Q: The target is a pyridoxamine 5'-phosphate oxidase family protein from candidate-phylum bacteria: MKTKIEILEFIKRHQVCVLATSSKTGKPEAAAIEFAETDNFELIFDTFSTYRKYPNLKANPNVAVVIGWEDATVQYEGVATEVDGEEMEELKNIFVKKNPGASKFFDIPETRYFKVTPEWLRYRDYSTTPETLIELTEF

The starting binder is a nanobody: EVQLVESGGGLVQPGGSLRLSCAASGGTSGDYVMGWFRQAPGKEREFVAAILMDTGSAAYADSVKGRFTISADNSKNTAYLQMNSLKPEDTAVYYCAKDRGSSFYDWGQGTLVTVSS

Predicted starting complex, target first:
């Protein structure tokens, strides 16, 4: 079974995911976002500091993510941390390689970058018999 | 659906100025980015400038920094591109764009700018 490699390749094939955040009071909010990934299942995304997800992430860093919704899906839970400095430059490079249009906003000061560290992931593939179901808690 | 209407293109001499306008309608007002791209004959569309409509924060392509200024009138959902010190290399069709997310764009039909003696 090609578990981690196969799941990572599935994630790499997707440029858009659904990110769920929660407000300070626990109100859930979700949006489609572009993302990139590291080989350690970390996710990278940007947002503007004026968007609702930004204060949510600063107040509550716990996030849920869904990647893919056709014949297979990843459900993903993790902790989002805003990145700066040298780490930010490295992760921006990874993000832009997958999402070239994002480089247009490098000079807009409201642009913020986040790294999501995975805590739990479930991969399900409905195209197999029996269906594939894999959970990861170590990355 | 969102409509973007550009105006202000035309013929101008090198060193001259033009101001482009882009009015957005049919979308939700709020936090978003408007911008300008351009496409010269035989070339790919390239980024020119972008602005956060609610704060006025802007970004520019290196080729236009210092010469072009993007601005916004959020009450009219309109972005402006003031183009000064125009060069023949600025000749292109200029497209207004509205970002609906990090990389999702609605596009206008374009307005032609010709810089020639």
């Amino acid at each position: 079974m090609k578990t981690k490699i196969e799941i990572l390749e599935f994630i790499k094939r997707h440029q858009v995911c659904v990110l769920a955040t929660s407000s300070k009071t626990g109100k859930p909010e979700a949006a489609a976002i572009e993302f990139a990934e590291t080989d350690n299942f970390e996710l990278i995304f940007d947002t503007f500091s004026t968007y609702r997800k930004y204060p949510n992430l600063k107040a509550n860093p716990n996030v849920a993510v869904v990647i893919g919704w056709e014949d297979a899906t990843v459900q993903y839970e993790g902790v989002a941390t805003e990145v700066d400095g040298e780490e930010m430059e490295e992760l921006k490079n990874i993000f832009v390689k997958k999402n070239p249009g994002a480089s247009k906003f490098f000079d807009i000061p409201e642009t913020r970058y986040f790294k999501v560290t995975p805590e739990w992931l479930r991969y399900r593939d409905y195209s197999t018999t029996p269906e594939t179901l894999i959970e990861l808690t170590e990355f | 659906e969102v409509q973007l209407v550009e105006s202000g293109g035309g013929l101008v001499q090198p060193g001259g100025s033009l101001r482009l306008s882009c009015a957005a309608s049919g979308g939700t007002s709020g936090d978003y980015v408007m911008g300008w791209f351009r496409q010269a004959p035989g070339k790919e569309r390239e980024f020119v400038a972008a602005i956060l409509m609610d704060t006025g924060s802007a970004a520019y392509a290196d080729s236009v920094k210092g010469r072009f200024t993007i601005s916004a009138d959020n009450s009219k959902n309109t972005a402006y591109l003031q183009m000064n010190s125009l060069k023949p290399e600025d000749t292109a069709v200029y497209y207004c764009a509205k970002d609906r997310g990090s990389s999702f764009y609605d596009w206008g039909q374009g307005t032609l700018v010709t810089v020639s003696s």

Where do they meet?

A: Structures and binding effects alike are predictions from modelled interfaces, not measurements. Numbering runs sequentially along each chain, without an antibody scheme.

The binder's CDR1 lies against target Phe48, Thr50, Tyr51 and Phe105. CDR2 meets the target loop from Ile108 to Glu110, while CDR3 reaches target Glu34 on a strand and Lys104 on a helix. In the framework, Phe37 and Phe47 also touch target Lys104, and Lys65 forms a salt bridge with target Asp107. Each round is compared with the parent, the best design so far.

Q: What does F104P+Y105F do in CDR3?

A: Computed binding goes down. In the parent, binder Phe104 grazes target Val16 and binder Tyr105 rests on target Lys104. The variant has no reliable pose. Proline may distort the loop, or the tyrosine hydroxyl may be missed.

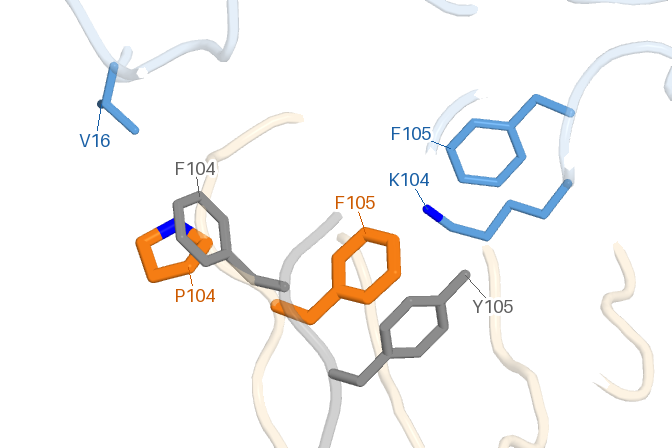
F104P+Y105F is shown near target Val16, Lys104 and Phe105, with old side chains gray, new ones orange and target residues blue. The close-ups each come from a single predicted structure, whose polar contacts are dashed; a bond that most other predictions lack is treated as absent in the text.

Q: And S57A, in CDR2?

A: It is predicted to impair binding. Binder Ser57 sits against target Pro109 and hydrogen-bonds to Glu110. Alanine lacks the hydroxyl for that bond, a plausible cause, though the variant cannot be placed with confidence.

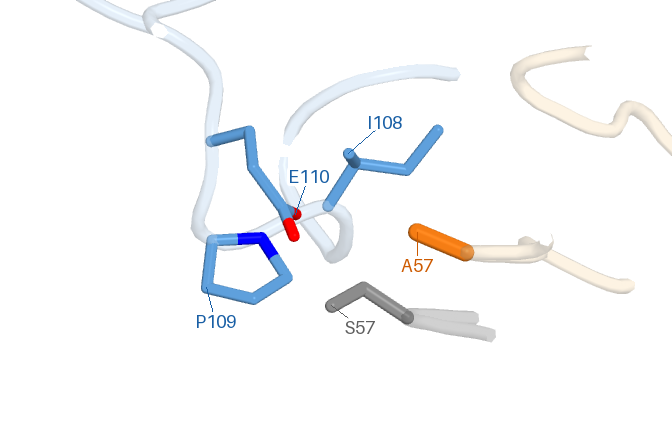
S57A is shown beside target Ile108, Pro109 and Glu110.

Q: How does T55I+S103Q fare?

A: Computed binding drops sharply. Thr55 in CDR2 hydrogen-bonds to target Glu110, and Ser103 in CDR3 to target Glu34. Small hydroxyl side chains suit such carboxylates, but with both replaced and no dependable pose, the blame cannot be divided.

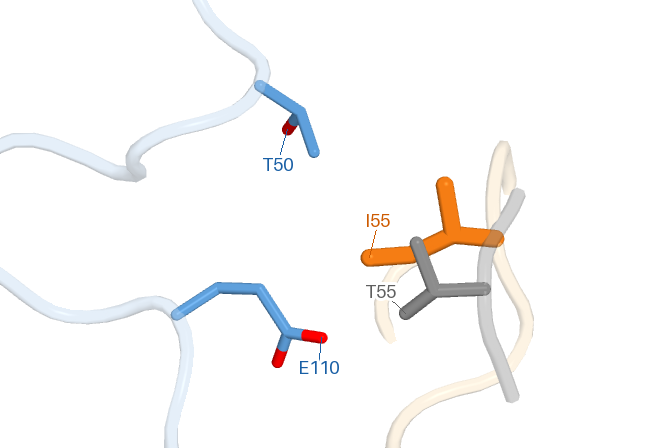
T55I appears with target Thr50 and Glu110.

Q: What about S102R+Y105R?

A: The pair is predicted to be harmful. Binder Ser102 only brushes target Glu34, while Tyr105 leans on target Lys104. The arginines might be too bulky or be repelled by that lysine, but their placement is uncertain.

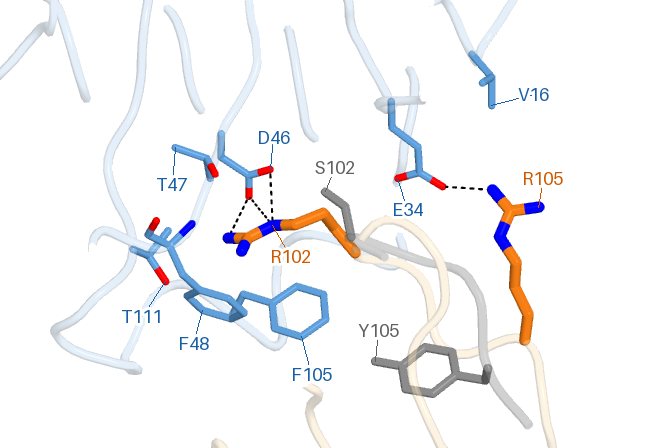
S102R+Y105R is drawn with target residues including Glu34, Asp46 and Phe105.

Q: What happens with S103H?

A: It is predicted to be harmless but no real gain, so the parent stays. Like serine, binder His103 hydrogen-bonds to target Glu34, and it adds a bond to Asp46 and packing against target Ala102 and Phe105. Binder Ser102 gains contact with target Ile33 and the Glu34 backbone, while binder Val33 loses target Phe105. Extra contacts need not raise computed binding.

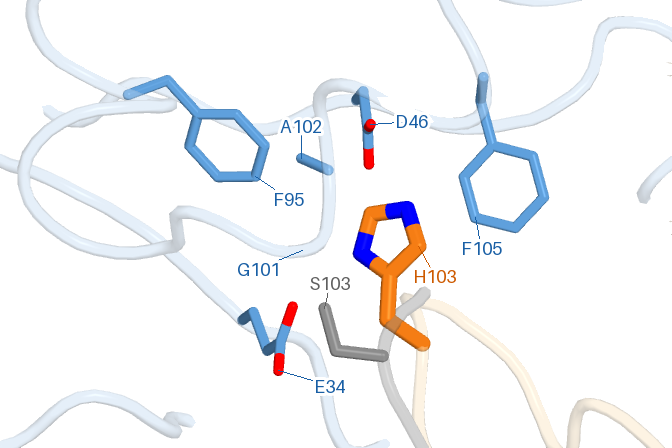
S103H is shown among target Glu34, Asp46, Ala102 and Phe105.

Q: And T55Q+S57N+S102P?

A: This is predicted to impair binding severely, and no trustworthy pose emerges. It replaces the CDR2 hydroxyls that bond to target Glu110 and puts a rigid proline where serine skims target Glu34. The amides could still donate hydrogen bonds, but may be too long here.

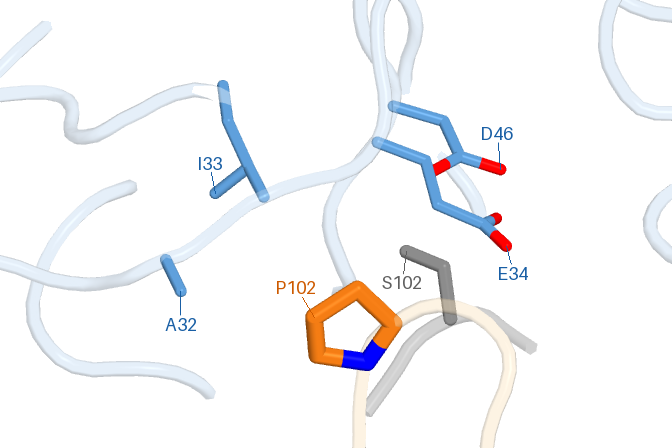
S102P appears near target Ala32, Ile33, Glu34 and Asp46.

Q: What does T55Y do alone?

A: Computed binding falls. Tyrosine keeps a hydroxyl but carries it much farther from the backbone, so it probably cannot reproduce binder Thr55's bond to target Glu110. The modelled complex is too uncertain to confirm this.

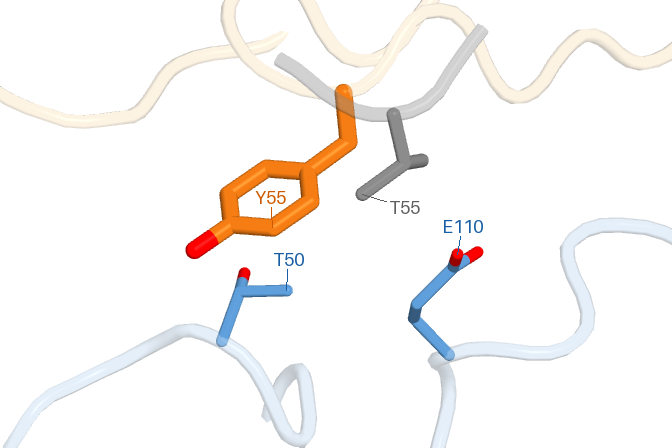
T55Y is shown with target Thr50 and Glu110.

Q: How about S57V+A58H+S102K?

A: Computed binding goes down steeply. Valine removes the hydroxyl that bonds to target Glu110. Larger residues also replace binder Ala58, which grazes target Asp107 and Ile108, and Ser102, near target Glu34. The pose is unresolved, and any attraction between lysine and glutamate fails to rescue the combination.

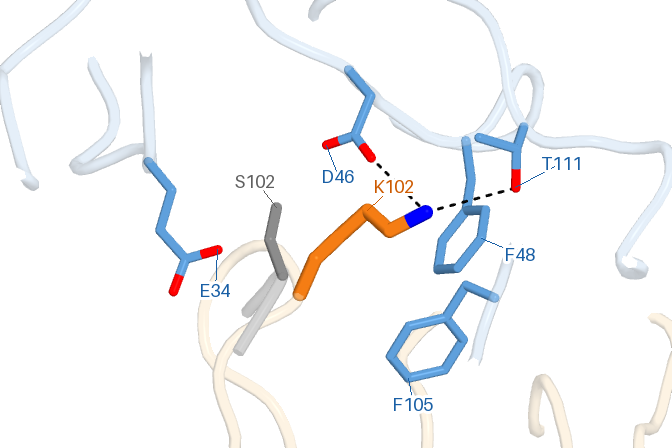
S102K is drawn near target Glu34, Asp46, Phe48 and Phe105.

Q: What comes of D31N+D54V+G101I, with a substitution in each CDR?

A: Computed binding goes up, and this becomes the parent. Binder Asp31 simply rests against target Thr50 and Tyr51, whereas Asn31 hydrogen-bonds to Thr50's backbone and side chain, plausibly because an amide can donate as well as accept. Binder Val54 packs against Thr50, which aspartate hardly reaches. Binder Ile101 meets target Ala32 where glycine has no lasting contact, and Ser102 gains a bond to target Glu34. No single substitution can take the credit.

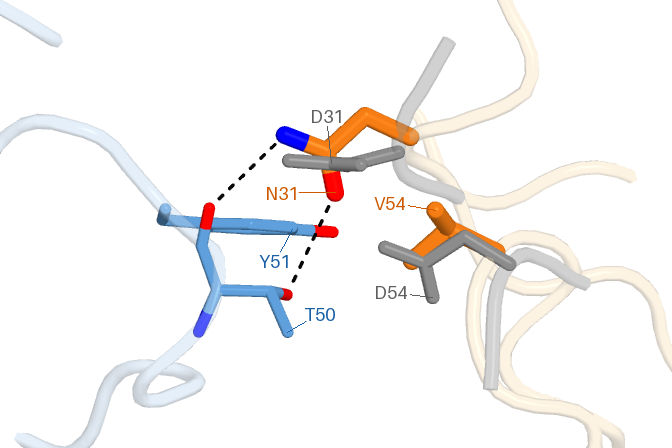
D31N+D54V is shown beside target Thr50 and Tyr51.

Q: And L52Q, in CDR2?

A: It is predicted to be very harmful. Binder Leu52 lies against target Phe48 and Glu110. A polar amide is probably a poor replacement for a hydrophobic side chain covering an aromatic ring, although the variant gives no reliable structure to inspect.

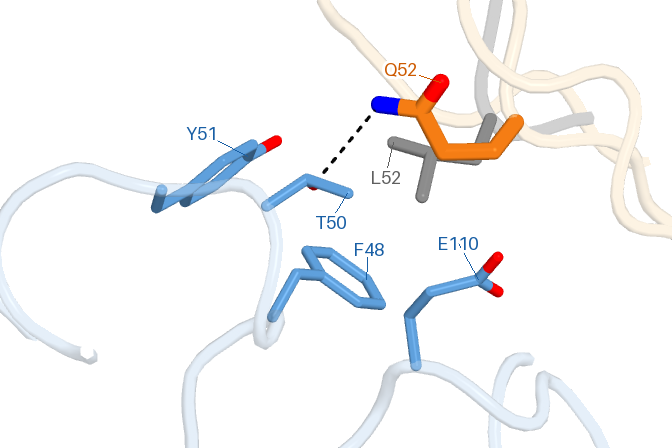
L52Q appears with target Phe48, Thr50, Tyr51 and Glu110.

Q: What does S57T do?

A: It lowers computed binding greatly and leaves the pose uncertain. Threonine retains the hydroxyl that binder Ser57 offers target Glu110, so a hydroxyl alone seems insufficient. The added methyl may crowd target Pro109 or turn the hydroxyl away. Taken with S57A, this suggests that both size and hydrogen bonding matter.

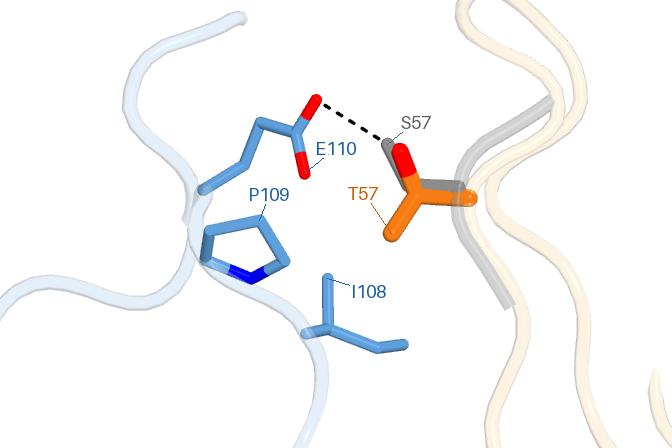
S57T is drawn beside target Ile108, Pro109 and Glu110.

Q: How does I101L fare in CDR3?

A: It is predicted to improve binding and is carried forward. Binder Ile101 touches target Ala32, while Leu101 lies against Val16 and Glu34 instead. Next door, binder Ser102 gains backbone hydrogen bonds to target Glu34 and Lys104, plus contact with target Ala102. Leucine is the same size as isoleucine but branches farther from the backbone, which may let the loop settle better.

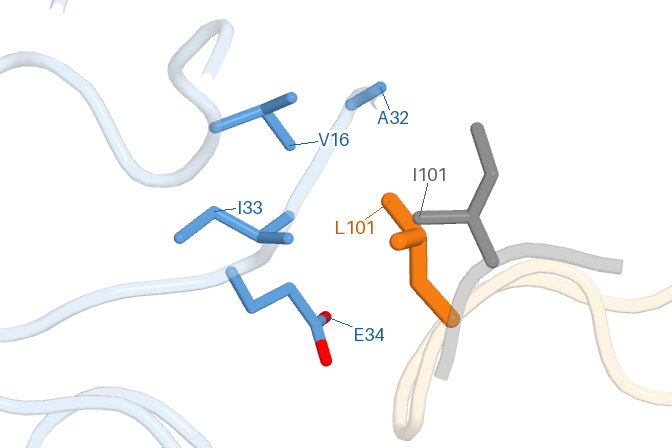
I101L is shown with target Val16, Ala32, Ile33 and Glu34.

Q: What about V33P+S57G+L101I?

A: Computed binding falls a long way, with no credible pose. In the parent, Val33 of CDR1 contacts target Phe48 and Phe105. Glycine removes the side chain that bonds to target Glu110, and isoleucine reverses the previous round's substitution. Either could contribute, so the proline's own effect is unclear.

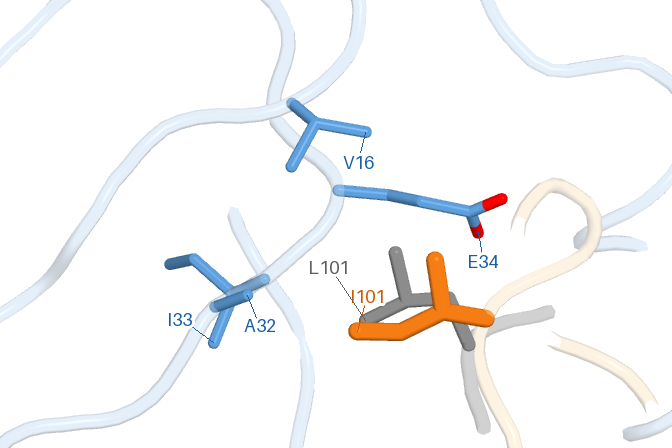
L101I appears near target Val16, Ala32, Ile33 and Glu34.

Q: And V54S+L101G?

A: Together they are predicted to impair binding. Binder Ser54 only skims target Thr50, and Gly101 gives up leucine's packing against target Val16 and Glu34. Binder Ser102 also loses its bonds to Glu34 and its contact with target Ala102. This fits the idea that leucine helps position its neighbour, though neither substitution is isolated.

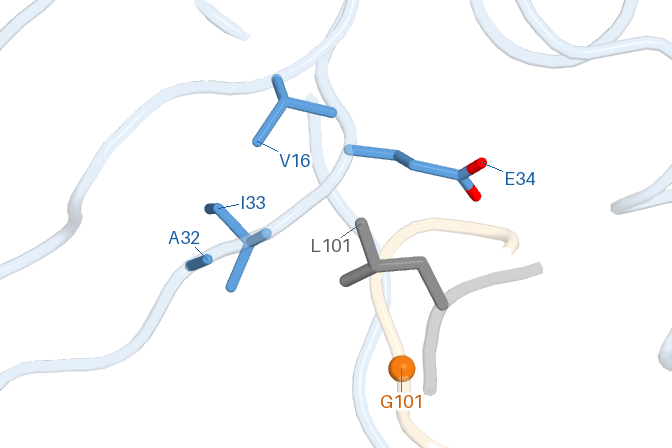
L101G is drawn with target Val16, Ala32, Ile33 and Glu34.

Q: What happens with S29D+V33P, both in CDR1?

A: The pair is predicted to be helpful and gives the new parent. Binder position 29 has no stable target contact before or after, and Pro33 touches target Phe48 and Phe105 just as valine does. The contacts therefore do not explain the gain, though proline might stiffen the loop. Its tolerance here makes S57G and L101I likelier causes of the loss with V33P+S57G+L101I.

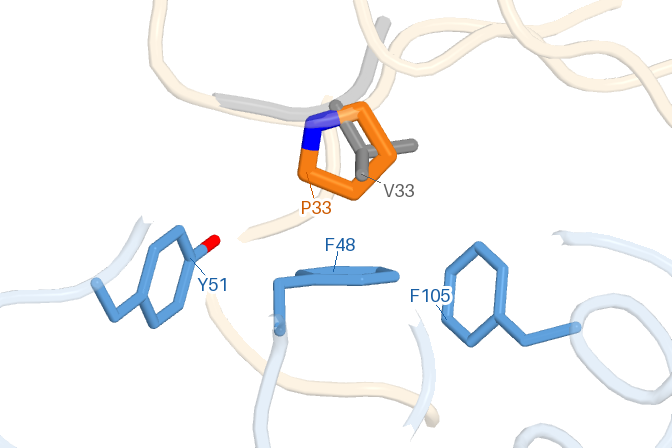
V33P is shown beside target Phe48, Tyr51 and Phe105.

Q: How about N31D+D99S+Y105R?

A: Computed binding goes down sharply. Binder Asp31 loses asparagine's bonds to target Thr50, though its backbone bonds to Tyr51. In CDR3, the parent's Asp99 forms a salt bridge with target Lys104 and Tyr105 hydrogen-bonds to it, and neither replacement keeps that link. Arg105 pairs with target Glu34 instead, while binder Ser102 gains a bond to target Asp46 but loses its side-chain bond to Glu34 and its backbone bond to Lys104. The new salt bridge apparently cannot repay these losses.

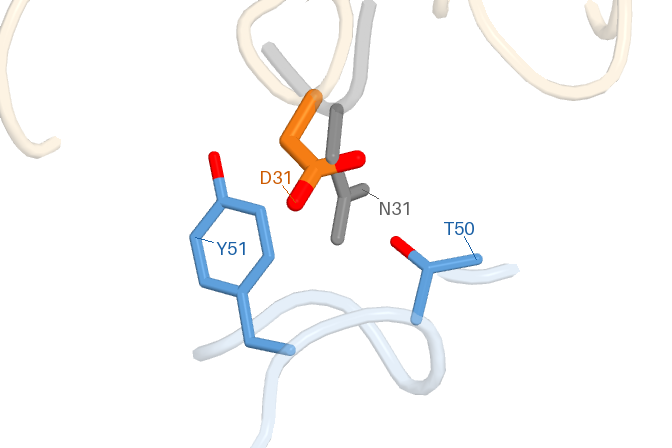
N31D appears with target Thr50 and Tyr51.

Q: What does P33V+A50W do?

A: A large loss of binding is predicted. Binder Val33 keeps proline's contacts with target Phe48 and Phe105. In CDR2, Ala50 scarcely reaches the target, whereas Trp50 presses on Lys104 and Phe105. Binder Asp99 and Ser102 lose their bonds to that lysine, and binder Phe104 leaves target Gln15. The bulky ring may displace CDR3, but removing the proline could also cost something.

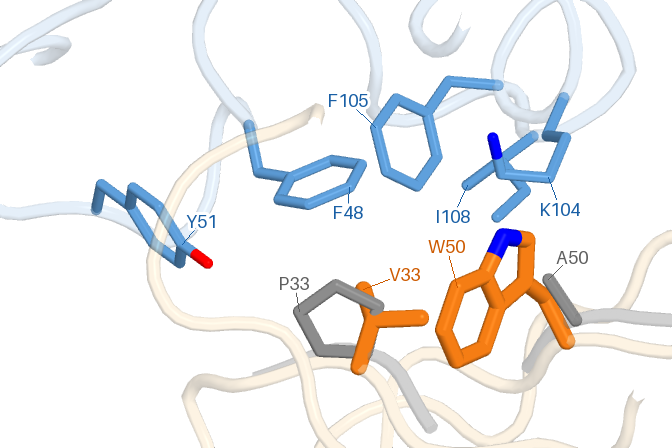
P33V+A50W is drawn among target Phe48, Tyr51, Lys104, Phe105 and Ile108.

Q: And T55I+D99P+S102H?

A: This is predicted to be strongly harmful. Binder Ile55 touches target Thr50 and Glu110 without threonine's hydrogen bond, and Pro99 trades the Lys104 salt bridge for packing against target Phe105 and Phe106. Binder His102 bonds to target Glu34 and Asp46 and reaches Phe95, but binder Asn31 and Val54 lose contacts around target Thr50 and Tyr51. The added packing seems not to compensate for the lost polar links.

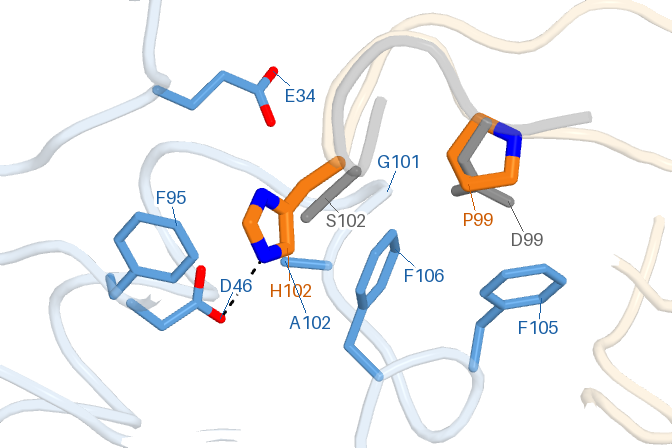
D99P+S102H is shown near target Glu34, Asp46, Phe95, Phe105 and Phe106.

Q: Which design is best overall?

A: The one carrying S29D+D31N+V33P+D54V+G101L, which has a confidently modelled interface and far better computed binding than the start: EVQLVESGGGLVQPGGSLRLSCAASGGTDGNYPMGWFRQAPGKEREFVAAILMVTGSAAYADSVKGRFTISADNSKNTAYLQMNSLKPEDTAVYYCAKDRLSSFYDWGQGTLVTVSS

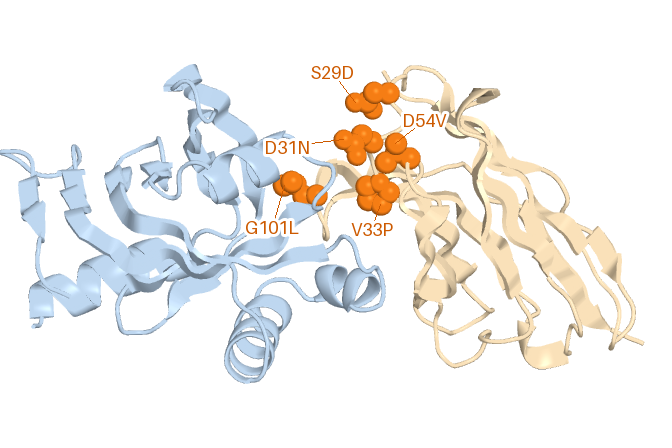
The whole final complex is shown with the target pale blue, the binder pale orange and side chains that differ from the start as orange spheres.

Q: What does this target want from a binder?

A: The predictions favor compact polar groups at the target's charged residues. Binder Thr55 and Ser57 bond to target Glu110, and Ser102 and Ser103 to target Glu34, with histidine tolerated at 103. Binder Asp99 and Tyr105 hold target Lys104 alongside framework Phe47, and Lys65 pairs with target Asp107.

They also favor well-fitted hydrophobic side chains: binder Leu52 and Pro33 on target Phe48, and Leu101 and Phe104 over target Val16. At target Thr50, the preferred design offers the Asn31 amide and nonpolar Val54, though these, like Pro33, are supported only by combined substitutions.

The clearest things to avoid are glutamine at binder position 52, tyrosine at 55, and either trimming or branching Ser57. Combinations that put arginine or lysine in CDR3, add tryptophan at 50 or remove Asp99 also lower computed binding, even where they create new contacts.